# A nanobody against a uracil-DNA glycosylase-like protein

The surface our nanobody covered combined an acidic helix, a loop near the start of the chain, and a patch of leucines beside an arginine. It belonged to a uracil-DNA glycosylase-like domain-containing protein from Pseudomonadota.

Here is that target: MTRHASFPPVVDADTRILILGSLPGAASLAAGRYYAHPRNQFWRLLGAVIGTDLAGLPYDERLSTLIDHRVGLWDVIADAERPGSLDAAIRNHAPNDLQSLVARLPALRTIGFNGATAARIGRDQLGAWADRYRLIPLPSSSPARAASFEAKLARWQELMSR

And here is the starting nanobody: QLQLVESGGGLVQPGGSLRLSCAASGFFLRFYNMAWVRQPHGKGLEYIATIKAFFSDTYYSDSVKGRFTISRDNAKNTLYLQMNSLKPEDTAMYYCARLSRSEDTIIDYKGQGTQVTVSS

Modelled complex:
Amino acid sequence: MTRHASFPPVVDADTRILILGSLPGAASLAAGRYYAHPRNQFWRLLGAVIGTDLAGLPYDERLSTLIDHRVGLWDVIADAERPGSLDAAIRNHAPNDLQSLVARLPALRTIGFNGATAARIGRDQLGAWADRYRLIPLPSSSPARAASFEAKLARWQELMSR
Amino acid sequence: QLQLVESGGGLVQPGGSLRLSCAASGFFLRFYNMAWVRQPHGKGLEYIATIKAFFSDTYYSDSVKGRFTISRDNAKNTLYLQMNSLKPEDTAMYYCARLSRSEDTIIDYKGQGTQVTVSS
């Protein structure tokens, strides 16, 4: 059983919205990129939310565009055993230190959780800090969540609400 | 195609200073952990300075701490190593390296290097 590690956070001092997933899937780990699986809707959803064609950009330009829009990325799990790419297969996980990260983000107001696993672990890791932020559970961008793109987008648009 | 091109090496007397540069292309430096590593002739690689993605936290080996400073200019996509109070034991080939996306010290990409020679 192979241990999988998450990527470094994509943030800066101006980050206002932080989007947290659980742990990168196999395609993402192989590519070294957040949400690299071709059927994952993350880049299309977030592109629609911020009004930019993120999916059409080279990867590092996607990250630069997010930072310019004050949007950050991370995952709630630092490493874990994972025999497949599904969240249900995650075992013996080590969480990321979310409190240490958010303490370094003075402009942060909103935390979006990409999927139920991210929401559960992320809320637990925040503890009392959770009261400082608007917490938004998002329908997973994974193709395993069957809702239409439009239905997911309606929920993802809540990231931009006050 | 990723490239890392080091420059700024040369011959300098003990106690002198040099500034190394590393021009990166094909990726944006700010999104990756970057390092300077050196290899004295006939010896292995030594990690001497690391700068973390985004917040730019730095780490130095004991052999260079207090004398060397790693930095980067994201607008120019260039990594720097300021080397002060140079000693003969600093003589080595110096490489710019992009580190693996994990917290690991594994090098994903390394440049061709620039020679630094400290000698009276």

Every structure and binding outcome here was computed, and none was measured. Numbering runs sequentially along each chain, without an antibody scheme. Each variant was built on, and compared with, the best design so far, which I'll call the reference.

## The charged contacts

Let's begin with D57Y, in the binder's second binding loop, CDR2, where D57 formed a salt bridge with target R104. The variant's predicted grip was far looser than before. No reliable pose emerged, probably because tyrosine could not supply the negative charge that paired with the arginine.

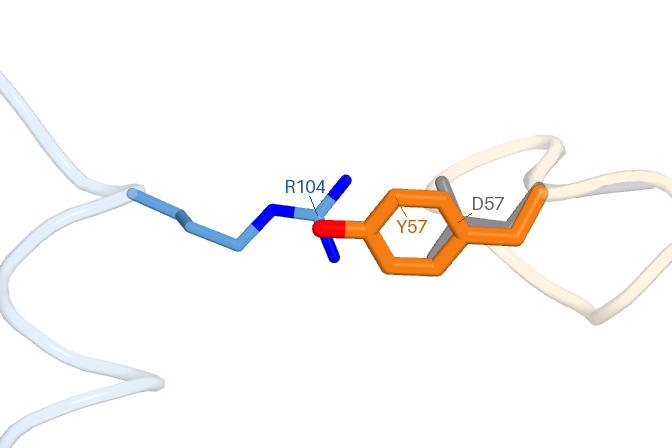
D57Y is overlaid on the reference pose near target R104, with the old side chain gray, the new one orange and target residues blue. Dashes in these pictures mark polar contacts in a single prediction; the description keeps to bonds found in a majority of the models.

Y32K, in CDR1, replaced a tyrosine that lay against target D60 and hydrogen-bonded to it. Here, modelled binding suffered. The binder shifted, and the lysine bonded to the backbone of target G32 instead of pairing with D60. Apparently an opposite charge was no substitute for the tyrosine's fit.

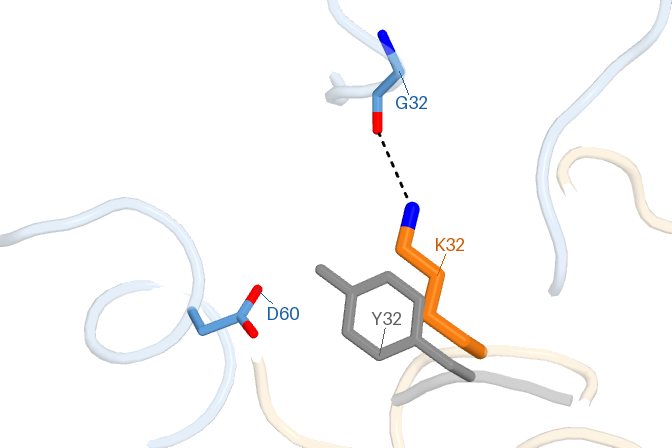
Y32K is shown with target G32 and D60.

## The aromatic contacts of CDR1 and CDR2

F28Y/Y32W/F54L/F55M changed four rings. Binder F28 rested on target D60 and E61, Y32 on target D60, F54 on target P9 and V10, and F55 on target V11, L101, R104 and L105. This variant was predicted to bind far more loosely than the reference. It found no dependable pose, suggesting that hydrophobic character without the same shapes was insufficient.

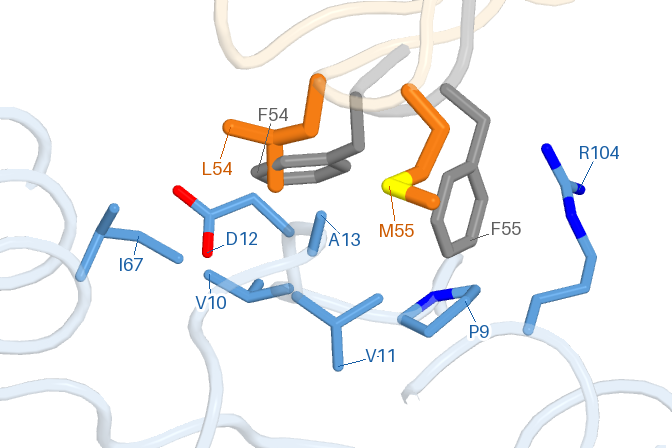
F54L and F55M appear near target P9, V10, V11 and R104.

F28K/R30K/Y32N/F55D made three of those rings polar and swapped the arginine that bridged to target D12. Its computed hold was much weaker, with no trustworthy placement. Aspartate among the target's leucines was plausibly costly, though no mutation was isolated.

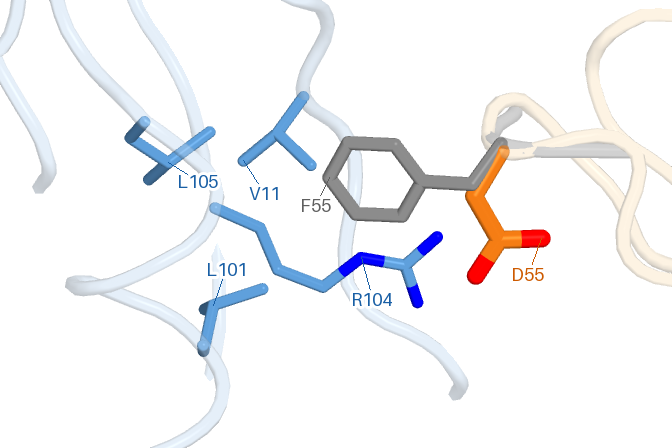
F55D is overlaid on the reference pose among target V11, L101, R104 and L105.

F31G/F54K/F55T/R101F removed both CDR2 rings and the F31 ring, which sat on target D60, L63 and S64. It also replaced the CDR3 arginine lying against target F7 and G32. With this combination, predicted binding suffered badly. The pose was uncertain, perhaps because one added ring could not compensate for three lost elsewhere.

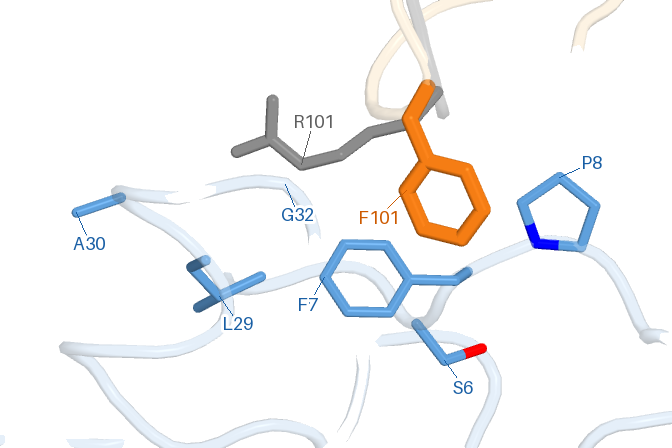
R101F is overlaid on the reference pose near target F7, P8 and G32.

F28G/F31I/D57L/R101W altered two rings on the acidic helix, the partner of target R104, and the arginine beside target F7. The model had it binding far more loosely, without a convincing pose. Losing the salt bridge may have contributed, as with D57Y.

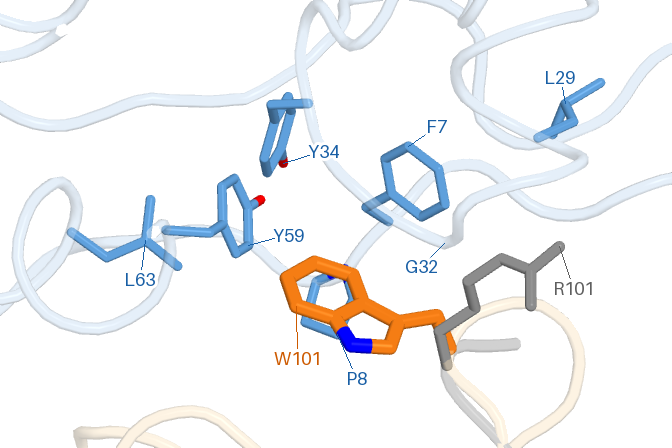
R101W is shown with target F7, P8, G32 and Y34.

## The target's N-terminal loop

Now take F54N, which replaced the binder's ring on target P9 and V10. The predicted grip was tighter than before, and this became the reference. Asparagine nestled against target P9 and V11 and hydrogen-bonded to their backbones. Binder F31 traded target D60 for V10, binder R101 moved from target G32 to A5, and binder S102 gained a backbone bond with target S6. A smaller side chain may have let the binder settle better along this loop.

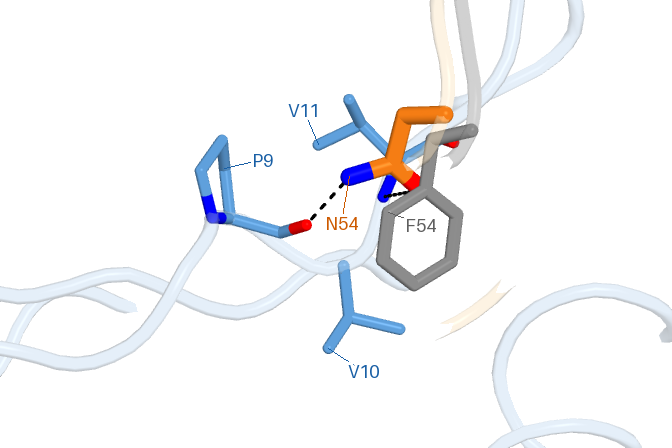
F54N is shown beside target P9, V10 and V11.

R101P then replaced the arginine resting on target A5. Computed binding improved, so the proline was carried forward alongside N54. It lay against target F7 and G32, and binder F28 reached target S64, although binder S102 lost its contacts with target S6 and P8. Proline probably offered a compact nonpolar surface while restraining CDR3.

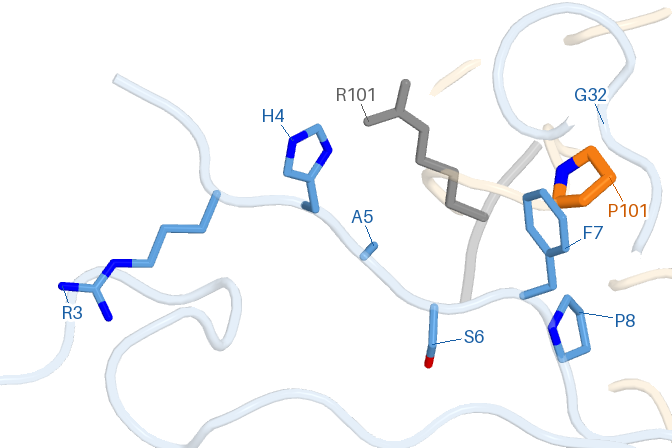
R101P is shown with target A5, F7 and G32.

## The acidic helix and the arginine patch

In F27T/F31R/Y32F/D57E, binder F27 had only grazed target D60, whereas F31 had covered target V10, L63, S64 and I67. Binder Y32 and D57 had held target D60 and R104. The variant was expected to bind far more loosely than the reference. No pose was credible; a charge on that largely nonpolar patch and the missing tyrosine hydroxyl were both suspects.

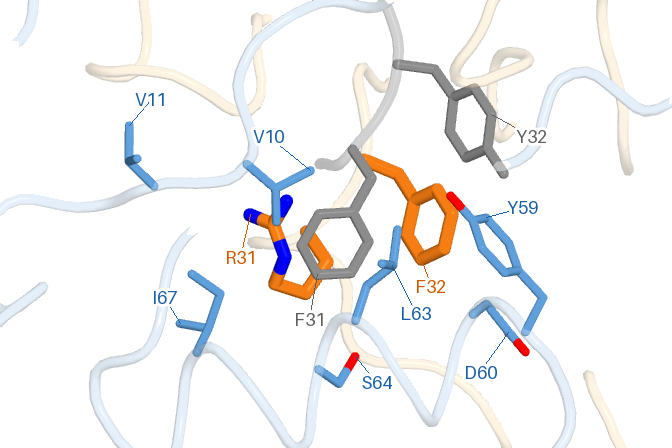
F31R and Y32F appear with target V10, D60, L63 and I67.

F28N/F31Y/Y32M/D57Q changed all three rings on the helix and neutralized the partner of target R104. Its modelled grip was much looser, and its position unresolved. Disturbing the helix contacts and the salt bridge together probably left too little support.

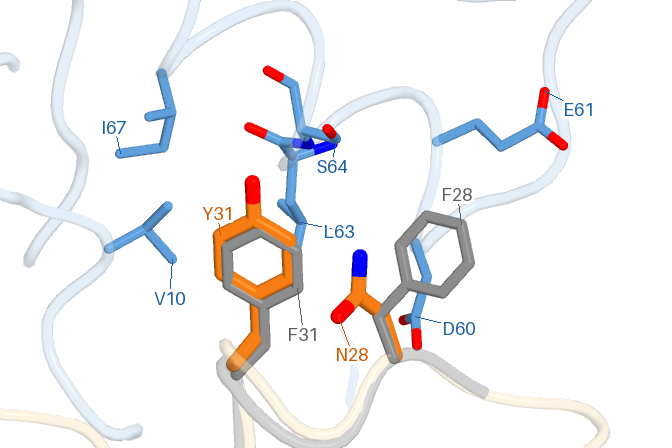
F31Y and F28N are overlaid on the reference pose near target D60, E61, L63 and S64.

F31N/N54I/D57W/P101W reached across the site, to binder residues touching target L63, P9, R104 and F7, respectively. For this set, predicted binding fell sharply. Without a reliable pose I can only infer a cause, but isoleucine and tryptophan could not reproduce the polar pairings at 54 and 57, and the ring at 31 was gone.

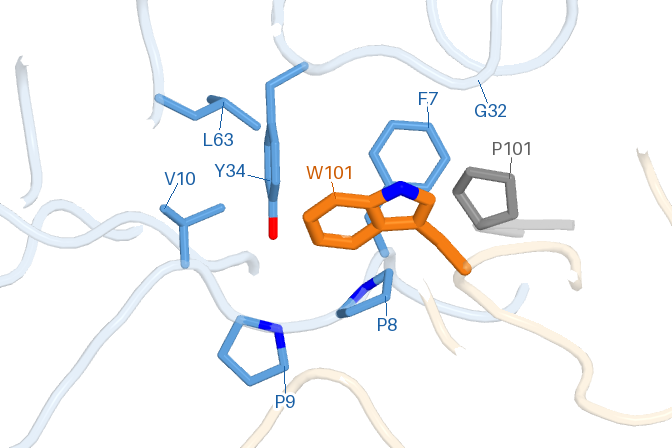
P101W is overlaid on the reference pose near target F7, P8 and G32.

D57R/S100E/P101M/E103T reversed the charge facing target R104 and replaced the proline on target F7 and G32. Binder S100 had no lasting contact, and E103 just brushed target T2. This design was computed to bind far more loosely. Methionine kept the proline's contacts and added target P8, but binder R57 sat close to target R104, making repulsion the likeliest explanation.

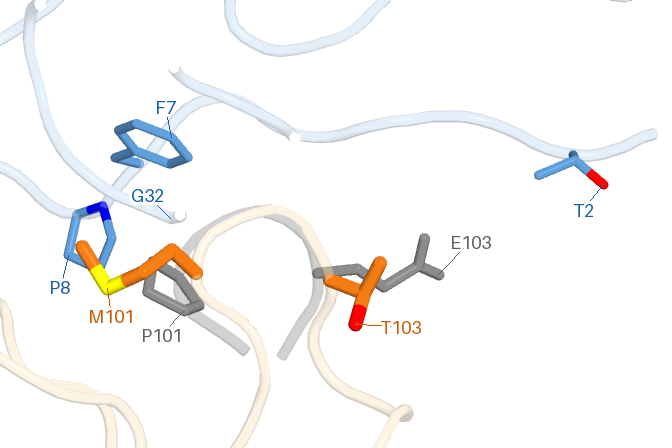
P101M and E103T appear with target T2, F7, P8 and G32.

F28R replaced the ring spanning target D60, E61 and S64, at a position whose backbone also bonded to D60. The predicted grip loosened. Yet arginine kept the D60 contacts, formed a salt bridge with E61 and hydrogen-bonded to S64. Meanwhile, binder N54 lost its bonds to the target backbone, hinting that the new polar contacts came at the expense of overall fit.

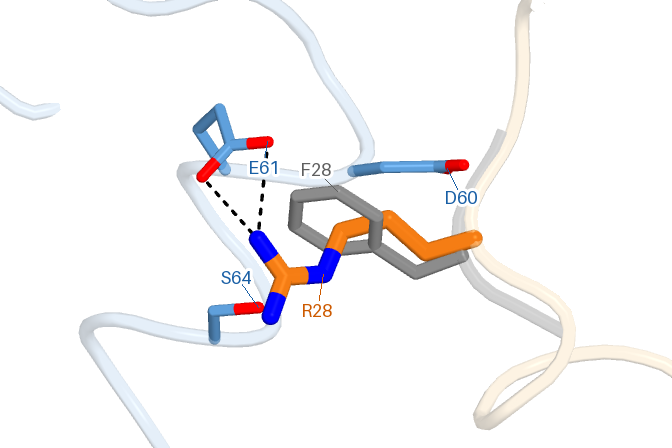
F28R is shown against target D60, E61 and S64.

## The rim and the nonpolar core

In N54A/S56G/D104P/T105H, only binder N54 had steadily touched the target, at P9 and V11. With these mutations, modelled binding improved, and the variant became the reference. Alanine merely skimmed those two residues, and the other three positions still made no lasting contact. The contacts did not explain the gain, though glycine and proline may have altered the loops' preferred shapes.

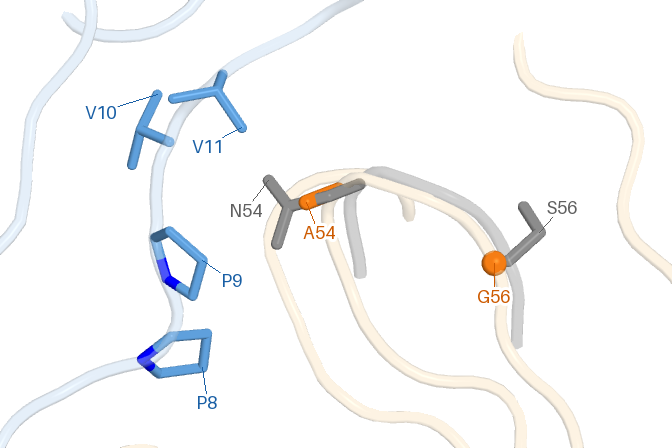
N54A and S56G appear beside target P8, P9, V10 and V11.

F31L/Y32L/N33D/F55R changed two binder rings on the helix, an asparagine that grazed target P8, and the ring on the leucine patch. It was predicted to bind far more loosely than the reference. No secure pose emerged. Arginine beside target R104 and the loss of aromatic packing were plausible causes that could not be separated.

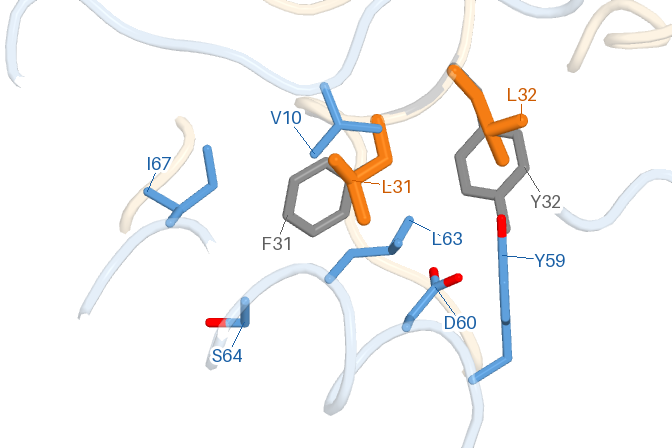
F31L and Y32L are overlaid on the reference pose near target V10, D60, L63 and I67.

## The whole interface

The best design carried F54A/S56G/R101P/D104P/T105H relative to the start. It was predicted to bind far better than the starting nanobody, with a confidently modelled interface.

Here is its sequence: QLQLVESGGGLVQPGGSLRLSCAASGFFLRFYNMAWVRQPHGKGLEYIATIKAAFGDTYYSDSVKGRFTISRDNAKNTLYLQMNSLKPEDTAMYYCARLSPSEPHIIDYKGQGTQVTVSS

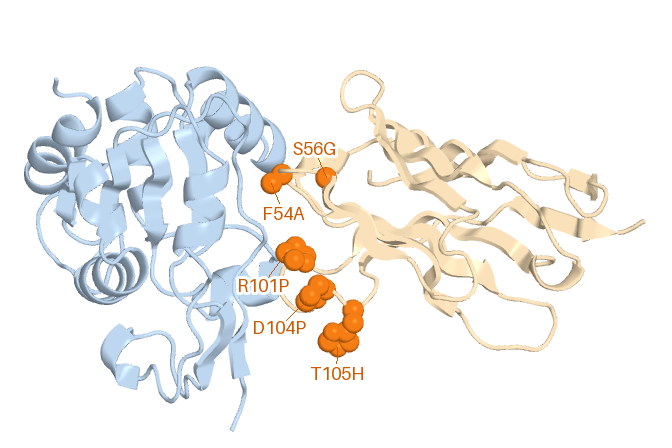
The final complex is shown with the target pale blue, the binder pale orange, and side chains that differ from the start as orange spheres.

So what did this target want? The predictions favored aromatic binder residues on the helix, with F28 over target D60, E61 and S64, F31 against target V10, L63 and I67, and Y32 bonded to target D60. They also favored keeping binder F55 on the leucine patch and the salt bridges from binder D57 to target R104 and binder R30 to target D12. Single mutations supported F28, Y32 and D57, whereas R30, F31 and F55 were changed only in combinations.

Along the target's N-terminal loop, the predictions favored compact binder residues: proline at 101, and at 54 either asparagine or, with its accompanying mutations, alanine. They argued against losing or reversing the negative charge at 57, putting basic residues at 28 or 32, and replacing several interface rings at once.